# Fitting a minibinder to ribosomal protein L17

How can a small protein cover a surface where greasy side chains lie among charged and polar ones? This site on 50S ribosomal protein L17 from Candidatus Tremblaya phenacola poses that problem to a helical minibinder of 68 residues.

Target sequence: MKHSLSLKKLNRKTSHRLSLFKNLTHSLITRERIYICFVKAKSLRKVIEPIITHSKKKTVANIRTVMEQLNNESCVRKVFNILGPRYLQTKGGYIHIIKSHIRKGDKAVVSMVELI

Starting binder: DEDEEEELQREIIKKMREMLRELEILLKEKKRKGGDKFTPDDEERYYNKFFERMFEKMEKMRKRHRKQ

Co-folded model of the target and the binder:
């Protein structure tokens, strides 16, 4: 995989990160508002924004990519039927991250992550 | 049970991938045989029909599972 190795390496890193954040990604897509620590919120934005961008156009390549990233049929349905059309005219920036409070135990900044 | 839901989800995703591969093959064949007569509007109709059939199949798979 020379150039395809670069894509495979990026896909592996993206797949690994998605596996760590899979439940968070599914929760954000389903509930559209979740509360998580700010560090995770920034990482989650990097995962979800490409997914919404790919969901804007139904092609075999985009469908395959979204299916790989989400690995969940209800989330795939929602991004292609609802979120993609919703953000069709938006050029990125589908997520608000708003700091909410500091968790007392570990002093993590808890953020609200919301679809715009 | 969580293990049963996880297995069902894997089966559903596997089926979705199979249906997408079948669509890819079908579109290649339609473009090859139709040439200029196979338009972008024709292709869009195939994608729309594909989505309808795919999500209908997934709903049926979940309904059968829930009856158990």
């Amino acid at each position: 995989m020379k150039h395809s190795l670069s894509l495979k390496k990026l896909n592996r890193k993206t797949s690994h990160r998605l596996s760590l954040f899979k439940n968070l990604t599914h929760s954000l897509i389903t509930r559209e508002r979740i509360y998580i620590c700010f560090v995770k919120a920034k990482s989650l934005r990097k995962v979800i924004e490409p997914i919404i961008t790919h969901s804007k156009k139904k092609t075999v390549a985009n469908i395959r990519t979204v299916m790989e990233q989400l690995n969940n049929e209800s989330c795939v349905r929602k991004v292609f039927n609802i979120l993609g059309p919703r953000y069709l005219q938006t050029k990125g920036g589908y997520i608000h991250i708003i700091k909410s409070h500091i968790r007392k135990g570990d002093k993590a900044v808890v953020s609200m992550v919301e679809l715009i | 049970d969580e293990d049963e839901e996880e297995e069902l989800q894997r089966e559903i995703i596997k089926k979705m991938r199979e249906m997408l591969r079948e669509l890819e093959i079908l579109l290649k064949e339609k473009k090859r045989k139709g040439g200029d007569k196979f338009t972008p509007d024709d292709e869009e109709r195939y994608y729309n029909k594909f989505f309808e059939r795919m999500f209908e199949k997934m709903e049926k798979m979940r309904k059968r599972h829930r009856k158990q």

All structures and binding outcomes here are computed, and none comes from an experiment. Each trial makes a substitution in the template, the best binder so far, which changes only where stated.

## The surface around target Val60

Trial 1. Binder Leu27, on helix 1, only grazes target Val60. What happens with isoleucine in its place?

Prediction: The substitution is predicted to be harmless. Isoleucine makes no lasting contact, suggesting that this position contributes little.

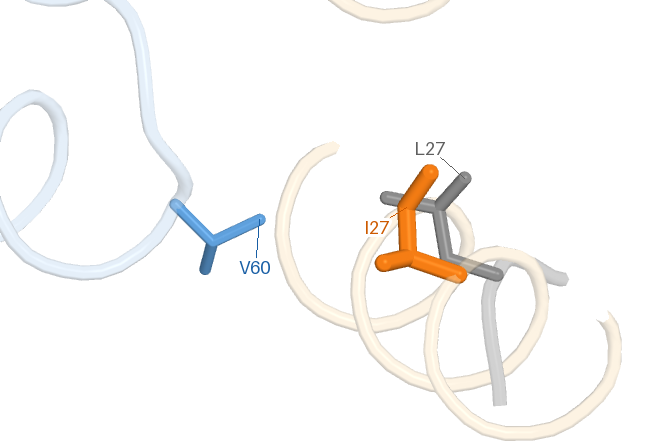
Isoleucine in place of Leu27 near target Val60, with the old side chain gray, the new one orange and the target blue. In every panel, a dashed line is a polar contact in that particular model; a bond that most other predictions lack is treated as absent in the text.

Trial 2. Binder Tyr47, on helix 2, lies against target Lys58, Thr59, Val60 and Ile63 and hydrogen-bonds to the Val60 backbone. How does tryptophan fare here?

Prediction: Predicted affinity falls steeply. Tryptophan touches the same residues without the hydrogen bond, and contacts shift along both binder helices. Its larger ring may disturb how they sit.

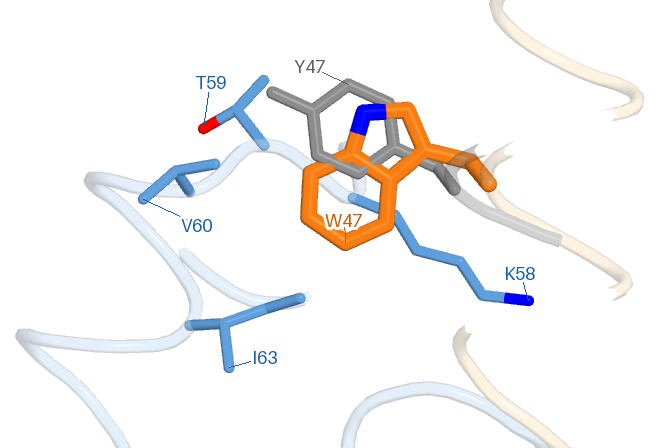
Tryptophan in place of Tyr47, with target Lys58, Thr59, Val60 and Ile63.

## The nonpolar patches

Trial 3. Binder Met16 rests against target Met67, Glu73 and Val76. What does asparagine in its place do?

Prediction: The design is far less likely to bind, by the model. No reliable bound arrangement emerges, probably because a short, polar amide cannot replace methionine among largely greasy neighbours.

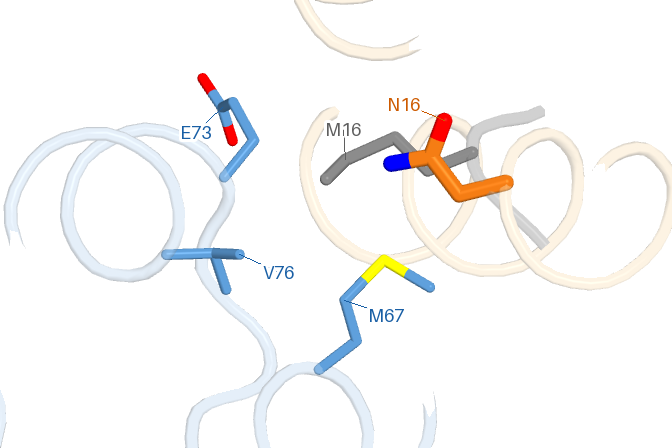
Asparagine in place of Met16, with target Met67, Glu73 and Val76.

Trial 4. Binder Phe51 nestles against target Lys58, Ile63 and Phe80. What follows from isoleucine in its place?

Prediction: The modelled interface deteriorates severely, and the binder's placement becomes uncertain. Isoleucine is also hydrophobic, so its branching next to the backbone may be the problem.

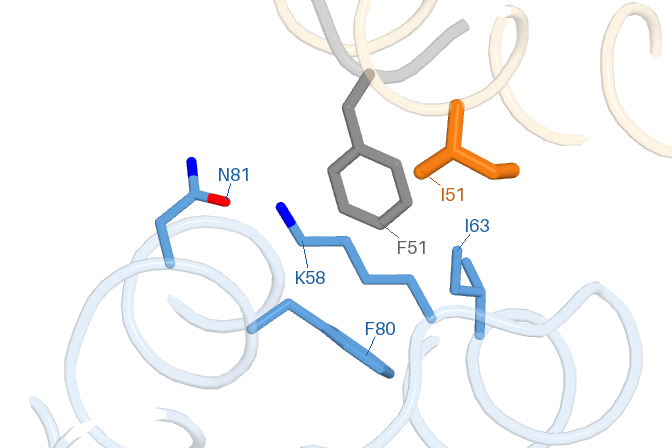
Isoleucine in place of Phe51, with target Lys58, Ile63 and Phe80.

## The hydrogen-bonding positions

Trial 5. Binder Gln9 leans on target Asn72 and hydrogen-bonds to target Glu73. How does serine compare?

Prediction: Serine is predicted to be very harmful. It still bonds to Glu73 but seems too short to lie against Asn72.

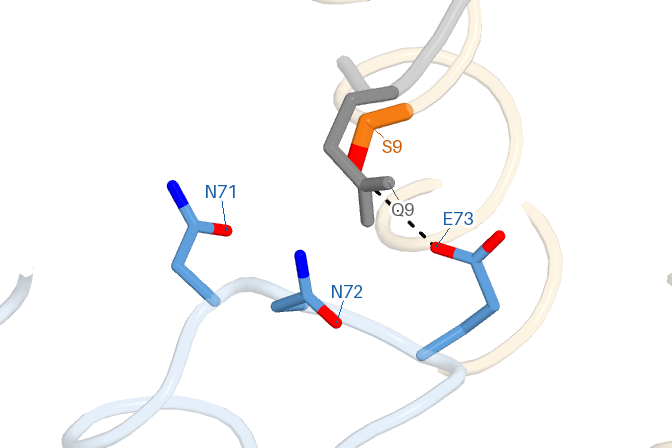
Serine in place of Gln9, with target Asn71, Asn72 and Glu73.

Trial 6. What about aspartate in place of binder Gln9, beside the same target Asn72 and Glu73?

Prediction: Predicted affinity falls. Aspartate holds neither partner, plausibly because it is short and shares the negative charge of Glu73.

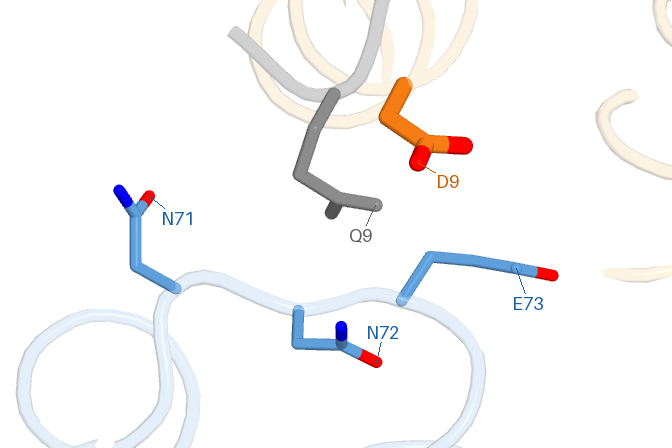
Aspartate in place of Gln9, with target Asn71, Asn72 and Glu73.

Trial 7. Phenylalanine in place of binder Tyr47 removes the hydroxyl that bonds to the target's Val60 backbone. What is the effect?

Prediction: The design is about as likely to bind, by the model. The ring keeps tyrosine's neighbours, and binder Glu52 gains a hydrogen bond to target Asn81. The hydroxyl appears dispensable, which points to bulk as tryptophan's drawback.

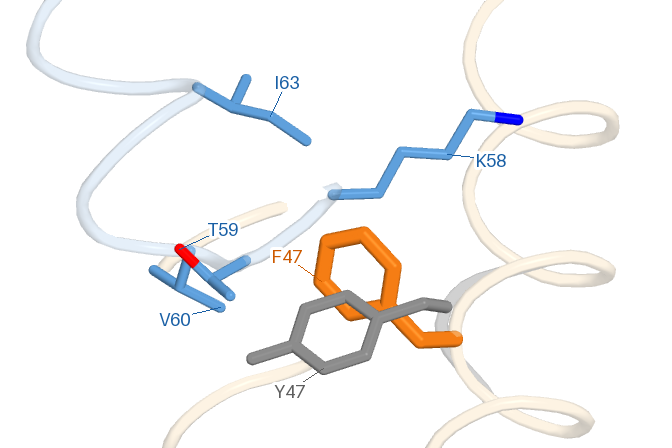
Phenylalanine in place of Tyr47, with target Lys58, Thr59, Val60 and Ile63.

## The surroundings of target Glu73

Trial 8. Binder Arg62 forms a salt bridge with target Glu73. What happens with lysine in its place?

Prediction: The modelled interface improves, and Lys62 enters the template. Lysine keeps the bridge, although it lies near the positive target Arg77, and binder Glu59 now sits near the negative Glu73. These contacts do not explain the gain.

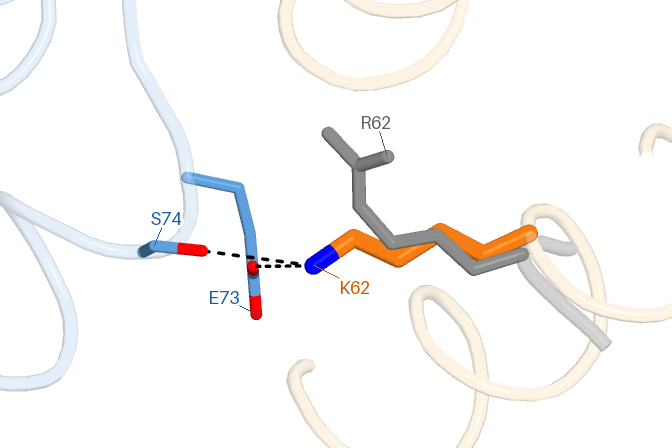
Lysine in place of Arg62, with target Glu73 and Ser74.

Trial 9. Binder Ile12 touches target Glu73. What does arginine in its place bring?

Prediction: Predicted affinity holds level, so Ile12 stays. Arginine forms a salt bridge with Glu73, perhaps adding little because binder Lys62 already pairs with that charge.

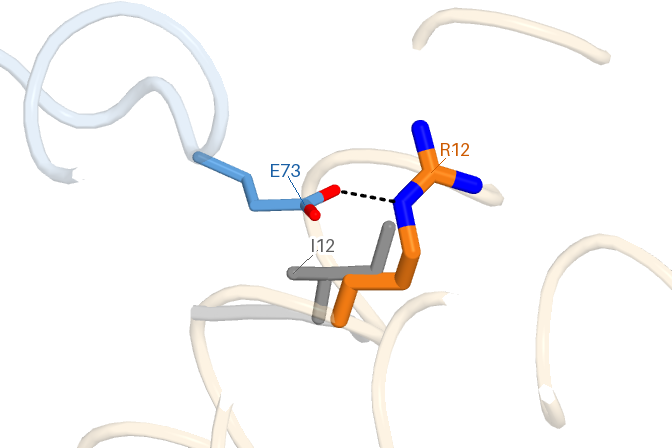
Arginine in place of Ile12, with target Glu73.

Trial 10. Binder Lys62 pairs with target Glu73, close to target Arg77. How does tryptophan fare here?

Prediction: By the model, binding becomes much less likely. Tryptophan merely brushes Glu73. Losing the salt bridge that both lysine and arginine supply is the likely cost.

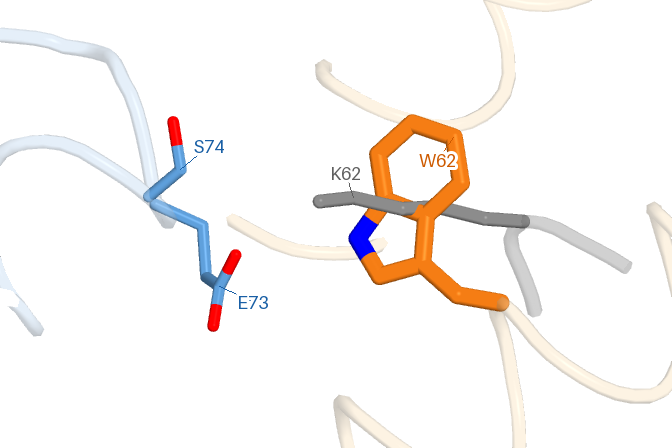
Tryptophan in place of Lys62, with target Glu73 and Ser74.

Trial 11. Binder Ile13 meets Asn71 and Asn72 in a target loop. What follows from methionine in its place?

Prediction: Predicted affinity rises, and Met13 joins the template. It keeps both contacts and also reaches target Met67 and Glu73. A longer, flexible chain probably follows this surface more closely.

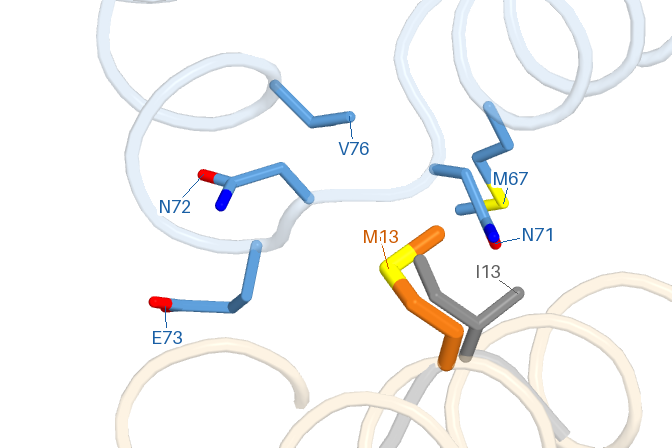
Methionine in place of Ile13, with target Met67, Asn71, Asn72 and Glu73.

## The two helical faces

Trial 12. What happens with leucine in place of binder Phe51, whose ring meets target Lys58, Ile63 and Phe80?

Prediction: Leucine is predicted to be harmless, though it is not carried forward. It retains those partners, suggesting that an aromatic ring is optional. Unlike isoleucine, it branches away from the backbone.

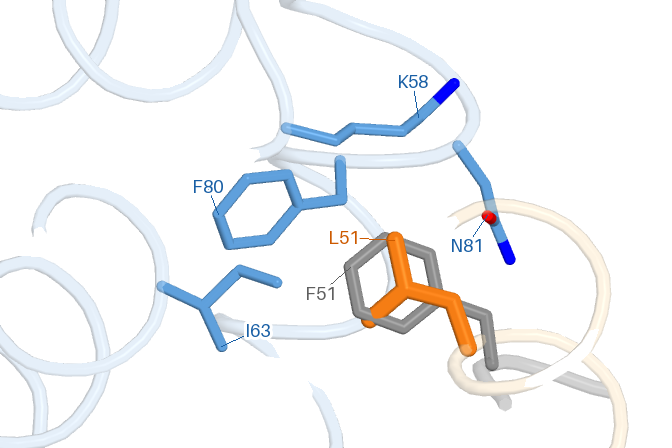
Leucine in place of Phe51, with target Lys58, Ile63 and Phe80.

Trial 13. In this template, binder Arg17 hydrogen-bonds to target Asn71. How does phenylalanine compare?

Prediction: The modelled interface is about as good as before. The ring settles against target Met67 and Glu68, while binder Met54 loses touch with Met67. New packing may offset the lost interactions.

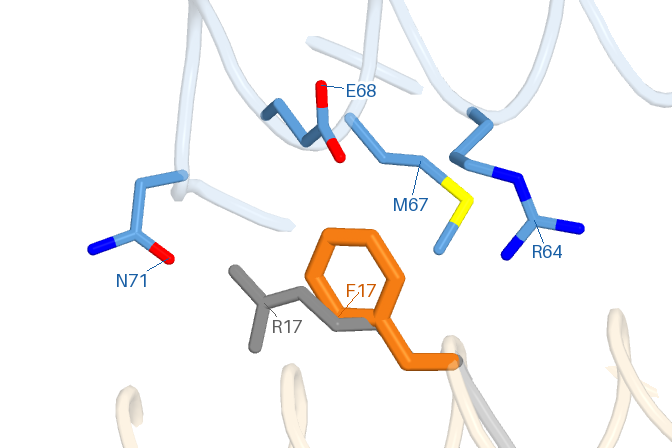
Phenylalanine in place of Arg17, with target Met67, Glu68 and Asn71.

Trial 14. Binder Gln9 touches target Asn72 and bonds to the target's Glu73 backbone. What does glycine in its place do?

Prediction: The modelled interface deteriorates. Glycine scarcely reaches Glu73 and, like serine and aspartate, gives up Asn72, a plausible shared cause. The contacts leave unexplained why serine costs the most.

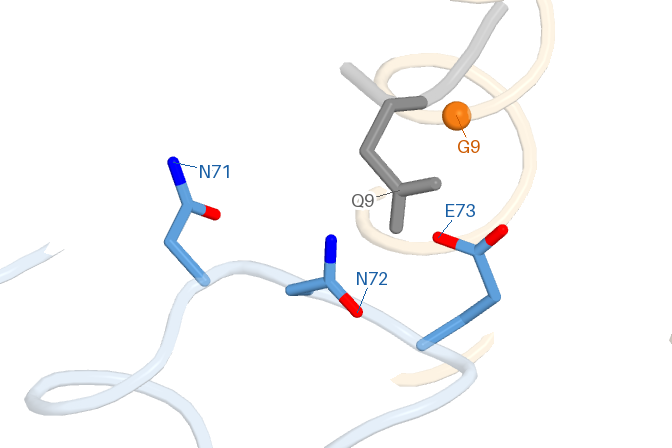
Glycine in place of Gln9, with target Asn71, Asn72 and Glu73.

## The binder's loop and helix 2

Trial 15. Binder Asp36 sits in a loop with no stable target contact. What is the effect of glycine there?

Prediction: Predicted affinity is essentially unchanged. Glycine finds no partner either, as expected so far from the target.

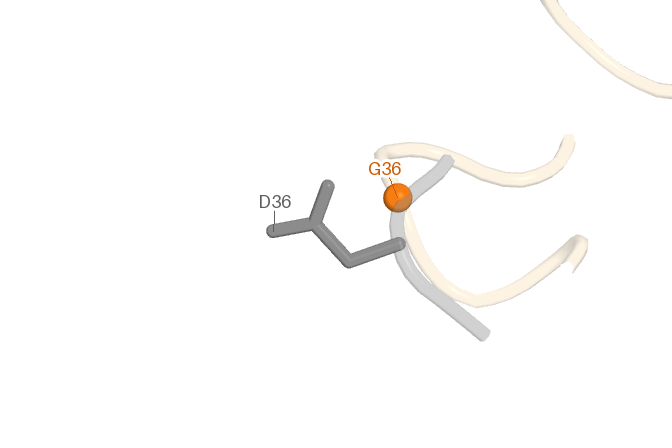
Glycine in place of Asp36, with no target residue near enough to draw.

Trial 16. How does methionine in place of binder Phe51 fare against target Lys58, Ile63 and Phe80?

Prediction: Binding is about equally likely, by the model, and Phe51 stays. Methionine preserves these contacts, supporting the idea that shape and hydrophobicity matter more here than aromaticity.

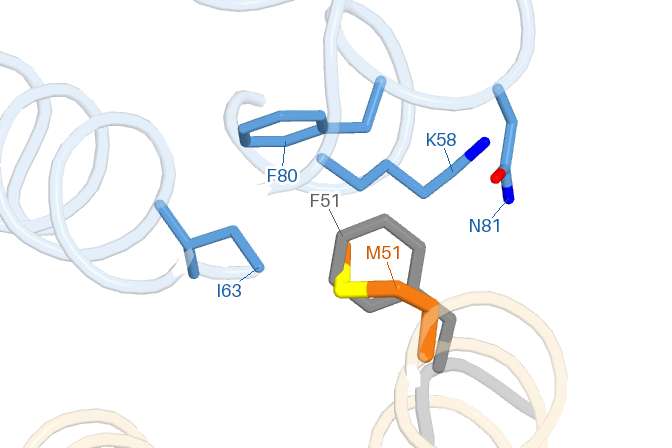
Methionine in place of Phe51, with target Lys58, Ile63 and Phe80.

## The whole interface

The best design carries methionine in place of Ile13 and lysine in place of Arg62. By the model, it is far more likely to bind than the starting binder, and its interface is predicted with confidence.

Final binder: DEDEEEELQREIMKKMREMLRELEILLKEKKRKGGDKFTPDDEERYYNKFFERMFEKMEKMKKRHRKQ

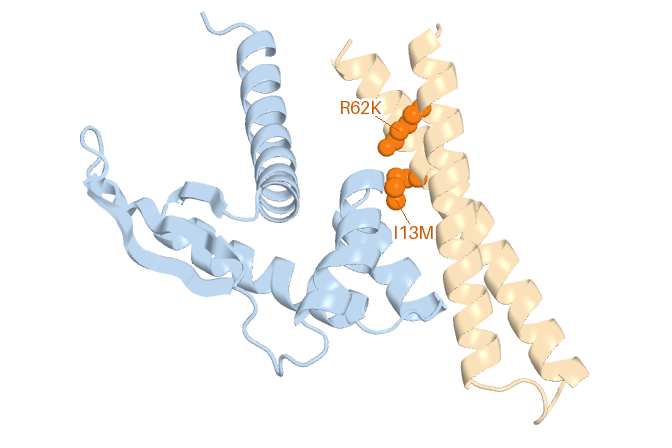
The final complex, with the target pale blue, the binder pale orange, and binder Met13 and Lys62 as orange spheres.

On binder helix 1, the predictions favor long side chains: methionine at positions 13 and 16 against target Met67 and Glu73, and glutamine at 9 to reach target Asn72. Binder Leu20 and Glu24 also meet target Val60 and Arg64, but remain untested.

On helix 2, they favor tyrosine or phenylalanine at 47, and phenylalanine, leucine or methionine at 51. Position 62 does best with a positive charge facing target Glu73, preferably lysine. The predictions argue against short side chains at 9, asparagine at 16, isoleucine at 51, and tryptophan at 47 or 62.